Biochemist: A loop tryptophan, flanked by a strand and a helix, marks the site on our target, a thiol:disulfide interchange protein from Pseudomonadota.

The target sequence is: MTSVATAKGIGQSRRHWLWLLSAALVGGGLTYGLKRQGPDAVLDLTFSDSAGVQSSLAAFRGKVVLVNLWATWCAPCREEMPALDRLQRKLGGPDFQVVALSMDRGGVPAVNRFYQDVGVRNLPVFVDASGTVLRQAGATGLPTTLLFDREGREIGRFVGPAEWDGPRIEAILKSAITRNGGKTS

The starting design, a 68-residue minibinder, is: EEEEEEMSEEELEEYLVIALLMYPALKEEGRGTWEVPRKHRRDFERIRRNPEEYEEDHPELRRFYERQ

Computed backbone of the complex, before any changes:
């Protein structure tokens, strides 16, 4: 939002034909009535690490986060897991994190066994110990992968499998890291 | 409990450009549906319909737009 664009330099913006729609901008009236919720509200997911220590999405603020909801019994989840592991290897660090969050009731042992079987080495183990994450996320199926900015705002979600380390997806994630206040090292 | 921070127009545009770029990438490299949060869908669709208007500030749109 900026400045008093309504009063300034009419000849400066090439998009001012969108009309100084600032008058149609729902200025004061909308802000009065609609603060009850919003997708900008921080979605908080709670889960456990491999040692049983509680964690949450909030612990990853400052990073672009790709949360993958999955289970070892879900065939398309299993097929995409190597790509997520490679993505974490390439981009993981102070600016980016894959959070592969398992729905397995077998918990950490089930995930460890699968990771060993397929050679996953870069993804930390996270499990939904309380069984509430699908509801908290409003997810309707597996796999579901959610992308969050550095402030924990959901940019979007994908229902279905993908090659998460594909060159186009990787380039977009690097752009998200740069645009949201991070600098590549 | 929650601390909502409203995005500036510039921040929202950058956010939605990322969301827009993911759409064709996932259409090619995934099998499923990419969804943008409901409150931003109108602005998302506006950018999607006319990406050329945003290419000066977001030149990466040109690359992904040409691949559709």
């Amino acid at each position: 939002m900026t400045s008093v664009a309504t009063a300034k330099g009419i000849g400066q913006s090439r998009r001012h034909w969108l009309w100084l729609l600032s008058a149609a901008l729902v200025g004061g009236g909308l802000t009065y009535g609609l603060k009850r919720q919003g997708p900008d509200a921080v979605l908080d997911l709670t889960f456990s690490d491999s040692a049983g220590v509680q964690s949450s999405l909030a612990a990853f603020r400052g990073k672009v986060v790709l949360v993958n909801l999955w289970a070892t019994w879900c065939a398309p989840c299993r097929e995409e897991m190597p790509a997520l592991d490679r993505l974490q290897r390439k981009l993981g660090g102070p600016d980016f994190q894959v959070v592969a969050l398992s729905m397995d009731r077998g918990g950490v042992p089930a995930v460890n066994r699968f990771y060993q079987d397929v050679g996953v080495r870069n993804l930390p183990v996270f499990v939904d110990a309380s069984g509430t994450v699908l509801r908290q996320a409003g997810a309707t199926g597996l796999p579901t992968t959610l992308l969050f900015d550095r402030e924990g705002r959901e940019i979007g979600r994908f229902v279905g499998p993908a090659e998460w380390d594909g060159p186009r997806i990787e380039a977009i994630l690097k752009s998200a890291i740069t645009r949201n206040g991070g600098k590549t090292s | 409990e929650e601390e909502e921070e409203e995005m500036s127009e510039e921040e929202l545009e950058e956010y939605l450009v990322i969301a827009l770029l993911m759409y064709p990438a996932l259409k090619e490299e995934g099998r499923g549906t990419w969804e943008v949060p409901r409150k931003h869908r109108r602005d998302f669709e506006r950018i999607r319909r006319n990406p050329e208007e945003y290419e000066e500030d977001h030149p990466e749109l040109r690359r992904f737009y040409e691949r559709q």

How do the two meet?

Structural biologist: That tryptophan is the target's W164, and the binder's L26 rests against it. The binder's first helix covers a largely hydrophobic patch, while its short strand pairs with the target's strand at R157 and V159. All the structures and binding effects here are computed, and confirming them would take experiments.

Biochemist: What comes of changing the binder with E13D and H58N?

Structural biologist: Predicted binding is stronger, and both changes carry forward. Position 13 has no lasting contact with the target either way, and N58 gives up the hydrogen bond and packing that H58 has with the target's R179. The binder shifts, bringing its I18 onto target I172 and its E29 against target R168, while losing contacts along target R153 to I155. The gain may come from this repositioning, since the changed residues' own contacts don't explain it.

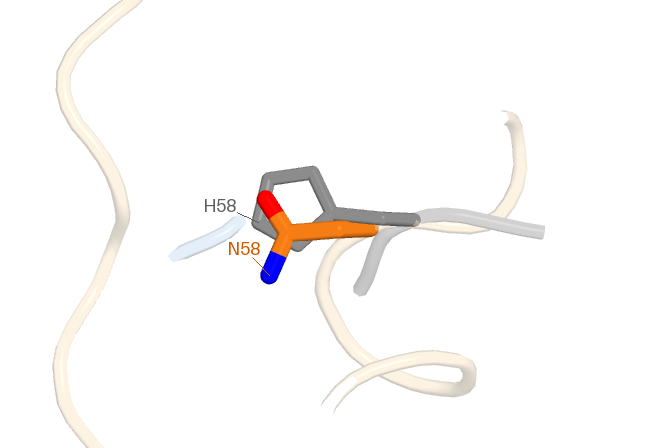
H58N is shown with the old binder laid onto the new pose, the old side chain gray and the new one orange; target residues, blue in close-ups, are too distant to appear here. Each close-up shows one of several predicted models, with close polar atoms joined by dashes; the discussion ignores those that don't recur across predictions.

Biochemist: Building on that, what about E5D with Y15F?

Structural biologist: Predicted affinity holds about level, so neither is kept. Binder position 5 stays out of the interface. F15 settles against the target's I155, which the tyrosine only grazes, but the pose moves and the binder's K39 loses its salt bridge to target D40. The gain and loss may offset each other.

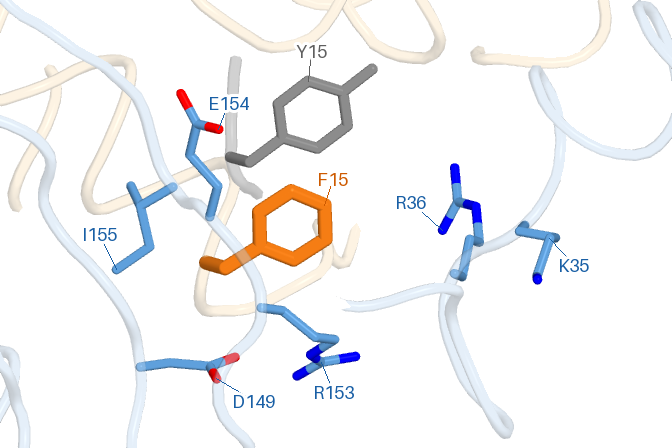
Y15F is shown with target residues K35, R36, D149, R153, E154 and I155.

Biochemist: And R31M together with E35N?

Structural biologist: There is little difference in predicted binding, and the best design so far stands. M31 loses the arginine's salt bridge to target E79 and its packing against target P161, yet keeps the backbone hydrogen bond to that proline. N35 likewise keeps the backbone bond to target R157. Main-chain bonds need no particular side chain, which probably explains the tolerance.

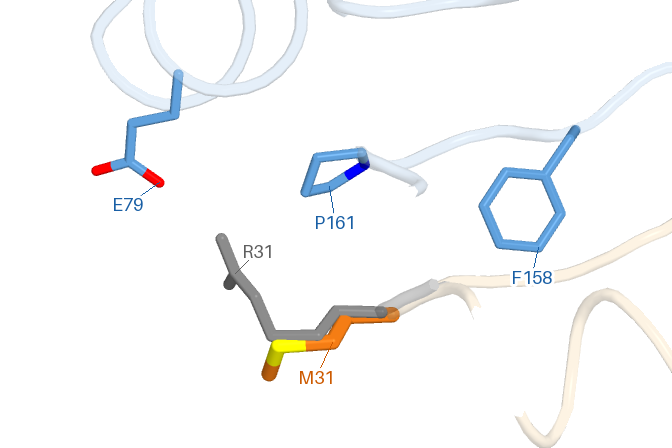
R31M is shown with target residues E79, F158 and P161.

Biochemist: How does the design with A25G and R67Y fare?

Structural biologist: Predicted affinity falls sharply, and the pair is dropped. Beforehand, the binder's A25 lies against target R168, and its R67 has no stable partner. Afterward, the binder can't be placed reliably, so there are no new contacts to read. Glycine removes a packing methyl group and tends to loosen helices, a plausible cause, though the tyrosine could contribute.

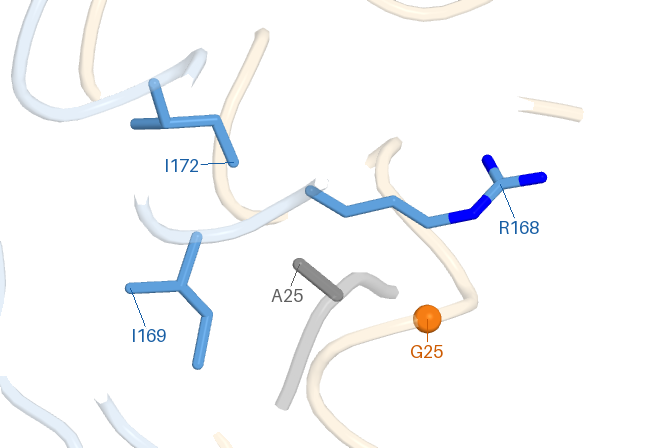
A25G is shown with target residues R168, I169 and I172.

Biochemist: What happens with G30M and D57K?

Structural biologist: Predicted binding is much weaker, so both are discarded. The binder's G30 only brushes the target, whereas M30 presses against target F158, A162, W164 and I169. That sounds attractive, but the binder shifts and its I18 leaves target I155, I172 and S175. K57 also loses the aspartate's hydrogen bond to the backbone of target G11. Perhaps the methionine wins its contacts by levering the helix away.

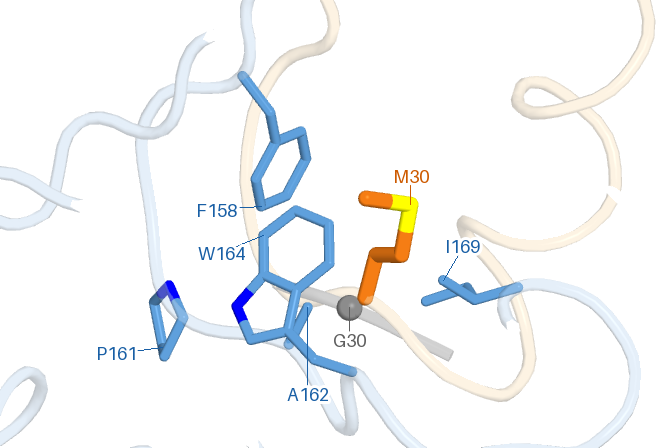
G30M is shown with target residues F158, P161, A162, W164 and I169.

Biochemist: What about P37Q and R67M?

Structural biologist: They bring a steep fall in predicted affinity and aren't kept. The binder's P37 sits against target E154 beforehand, with R67 making no regular contact, and the variant has no dependable bound arrangement. Proline may hold the backbone in shape just past the binder's strand, but its loss can't be separated from the other change.

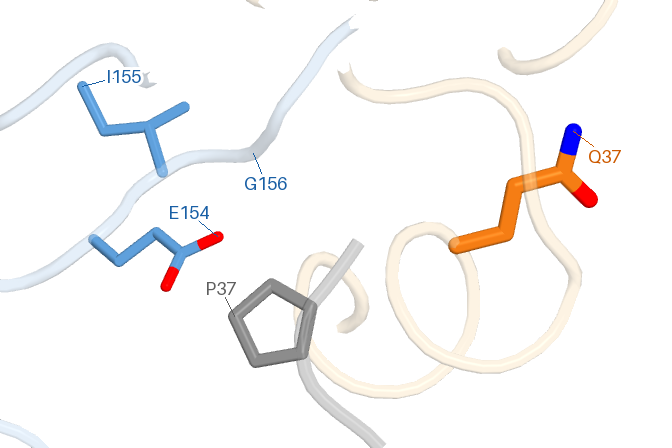
P37Q is shown on the earlier design's pose, with target residues E154, I155 and G156.

Biochemist: Suppose the changes are E9K and R67Q?

Structural biologist: Predicted binding is essentially unchanged, and the best design so far stays. Reversing the charge at binder position 9 creates no contact. Q67 gains a hydrogen bond to target R168 in a shifted pose, without evident benefit. Since position 67 can do without arginine, suspicion in those earlier pairs leans toward A25G and P37Q, although tyrosine and methionine needn't behave like glutamine.

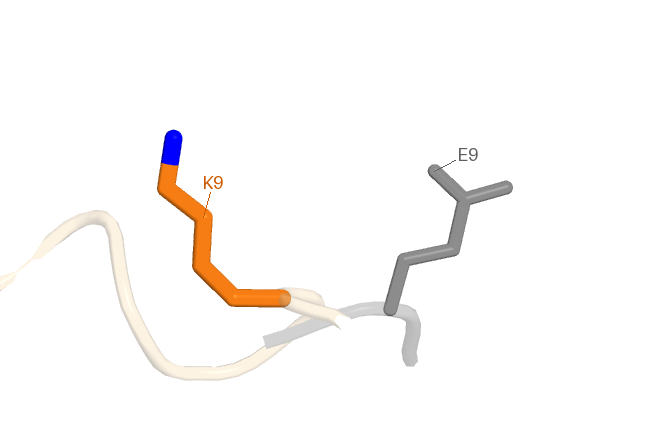
E9K is shown with the old binder laid onto the new pose and no target residue near enough to draw.

Biochemist: What do E9P and Y15R do?

Structural biologist: Predicted affinity rises, making this the best design so far. P9, like the glutamate before it, has no settled contact. Where Y15 merely skims target I155, R15 forms salt bridges with target D40 and D149, hydrogen-bonds to the backbone of E154, and lies along D149, R153 and I155. Arginine's long stem and charged tip suit a hydrophobic spot bordered by acids, apparently despite the positive target R153 nearby. The pose also adjusts, adding a hydrogen bond from binder E60 to target S175. R15 is the likelier contributor, but no design isolates it, and both changes carry forward.

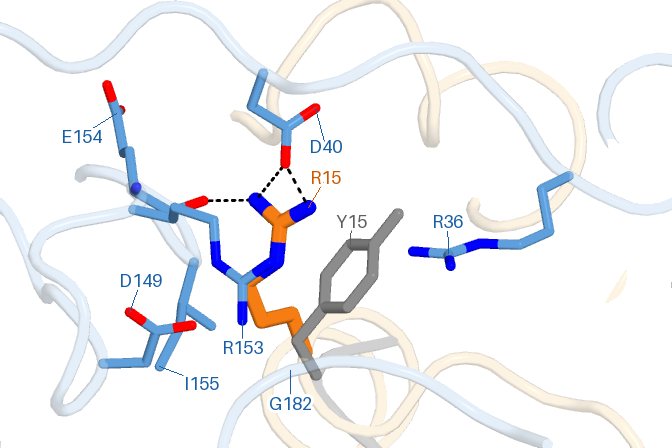
Y15R is shown with target residues R36, D40, D149, R153, E154, I155 and G182.

Biochemist: From there, how do E29I and G32Y turn out?

Structural biologist: Binding is predicted to be far weaker, so neither stays. The binder's E29 bonds through its main chain to target E163, and also hydrogen-bonds to the backbone of target R168 and I169. They sit at the start of a helix, where exposed amide groups welcome a carboxylate. Isoleucine offers no such group and only skirts target P161 and A162. Y32 leans on target F158, which the glycine hardly reaches, but the binder moves and its R31 loses its bonds to target E79 and P161. Lost helix capping, added bulk or both could be responsible.

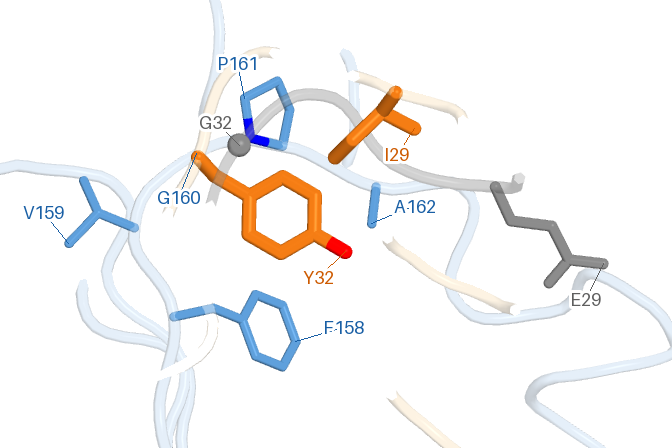
E29I and G32Y are shown with the old binder laid onto the new pose, beside target residues F158, V159, G160, P161 and A162.

Biochemist: And E5D paired with E35Q?

Structural biologist: Predicted affinity scarcely moves, and they aren't adopted. Binder position 5 still has no steady partner, and Q35 makes the same backbone hydrogen bond to target R157 as the glutamate.

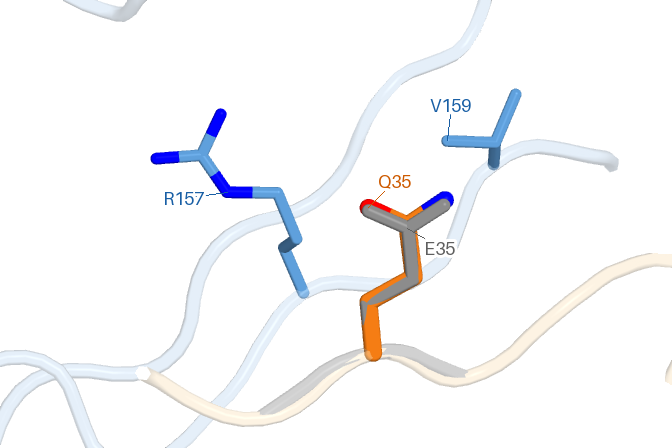
E35Q is shown with target residues R157 and V159.

Biochemist: What if E35Q comes with R63E instead?

Structural biologist: Predicted binding is again about the same, leaving the best design so far in place. Neither residue at binder position 63 engages the target, and Q35 keeps its bond to target R157. Glutamate, asparagine and glutamine all serve at 35, suggesting that the backbone does the work.

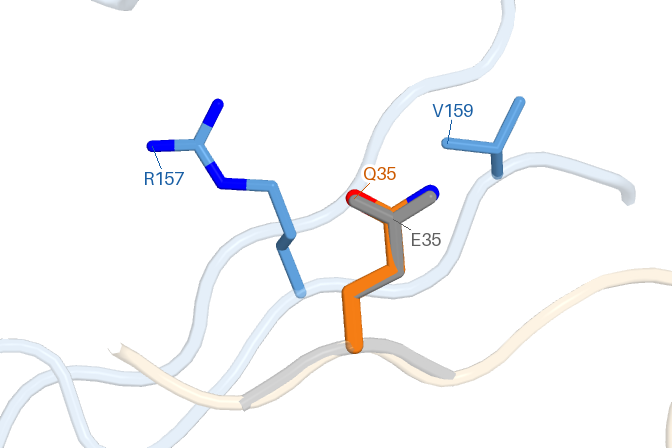
E35Q is shown in this design beside target residues R157 and V159.

Biochemist: How about M22R and F64R?

Structural biologist: Predicted affinity falls a long way, and the changes are set aside. The binder's M22 nestles against target I169 and I172, while its F64 covers target R168 and I172. With arginines there, no trustworthy pose emerges. Burying positive charges against isoleucines, next to another arginine, is probably costly, though the share of each change is unknown.

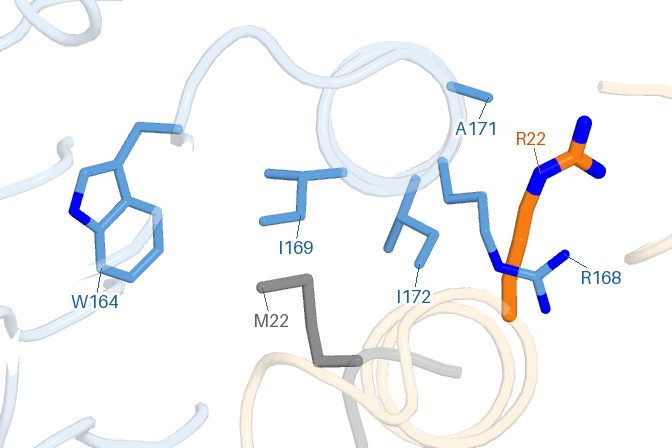
M22R is shown on the earlier design's pose, with target residues W164, R168, I169, A171 and I172.

Biochemist: What follows from L12N and R15N?

Structural biologist: Predicted binding is weaker, so L12 and R15 remain. Binder position 12 has no consistent contact in either form. N15 still touches target I155 and hydrogen-bonds to D149, but the shorter, neutral side chain loses the salt bridges to target D40 and D149. The binder's E29 also loses its bonds to the backbone of target R168 and I169. This supports a role for reach and charge at 15, without excluding an effect of L12N.

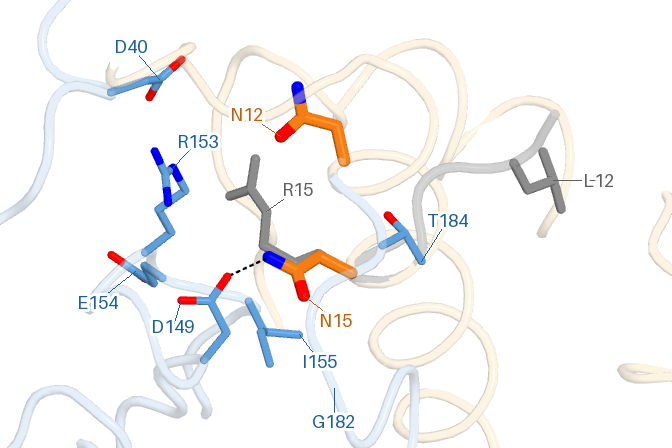
R15N and L12N are shown with target residues including D40, D149, R153, E154 and I155.

Biochemist: Where do E28F and P37I lead?

Structural biologist: To much weaker predicted binding, and neither is retained. Beforehand, the binder's E28 forms a salt bridge with target R168, and its P37 rests on target E154 and I155. The variant's placement is too uncertain to describe. Phenylalanine can't supply that charge pairing, and isoleucine lacks proline's backbone restraint. Both designs that replace P37 fare badly, which is suggestive, but each carries another change.

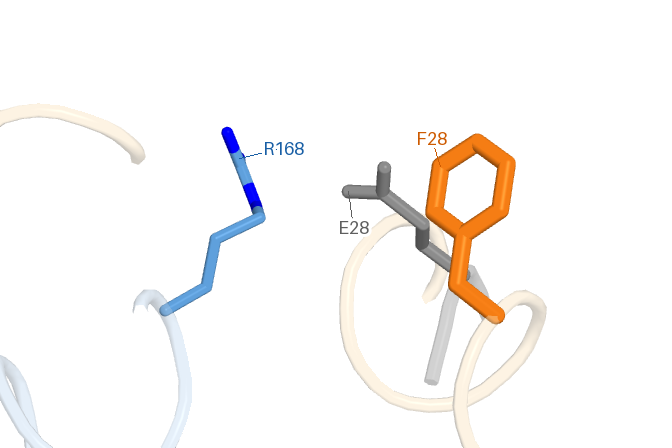
E28F is shown on the earlier design's pose, with target residue R168.

Biochemist: And E2K with R31A?

Structural biologist: Predicted affinity stays about where it is, and the pair isn't taken up. Binder position 2 remains unengaged. A31 gives up the salt bridge to target E79 and the packing on target P161, but preserves the backbone bond to P161. As with methionine, the arginine side chain seems dispensable.

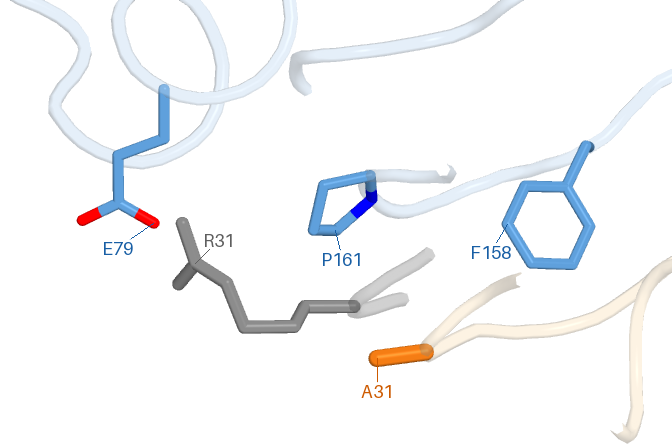
R31A is shown with target residues E79, F158 and P161.

Biochemist: Which design is best overall?

Structural biologist: The one carrying E9P, E13D, Y15R and H58N. Its predicted binding is stronger than the starting design's, and its interface is modelled with confidence.

Its sequence is: EEEEEEMSPEELDERLVIALLMYPALKEEGRGTWEVPRKHRRDFERIRRNPEEYEEDNPELRRFYERQ

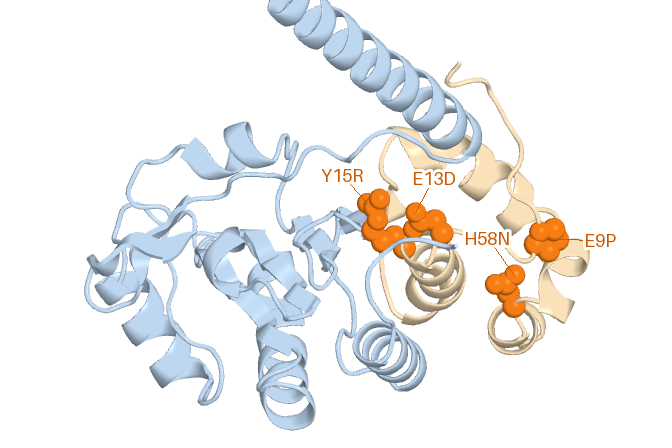
The whole final complex is shown with the target pale blue, the binder pale orange and the side chains changed by E9P, E13D, Y15R and H58N as orange spheres.

Biochemist: So what does this target want from a binder?

Structural biologist: The predictions favor a hydrophobic center with polar anchors around it. The binder's I18, L21, M22, L26, W34 and F64 cover the target's I155, F158, W164, I169 and I172. At the edges, they favor a long, positive side chain at binder position 15 for target D40 and D149, a glutamate at 29 for the start of the target's helix, and acids at 28 and 60 for target R168 and R179. Binder positions 31, 33 and 35 supply backbone hydrogen bonds, with some freedom of side chain at 31 and 35.

Because the changes come in pairs, the cautions are inferences. The predictions favor keeping the binder's A25 and P37, and avoiding bulk at its glycines 30 and 32, positive charge at 22 and 64, and hydrophobic replacements at 28 and 29. Extra packing at one spot appears to be a poor trade when it pulls the rest of the interface out of place.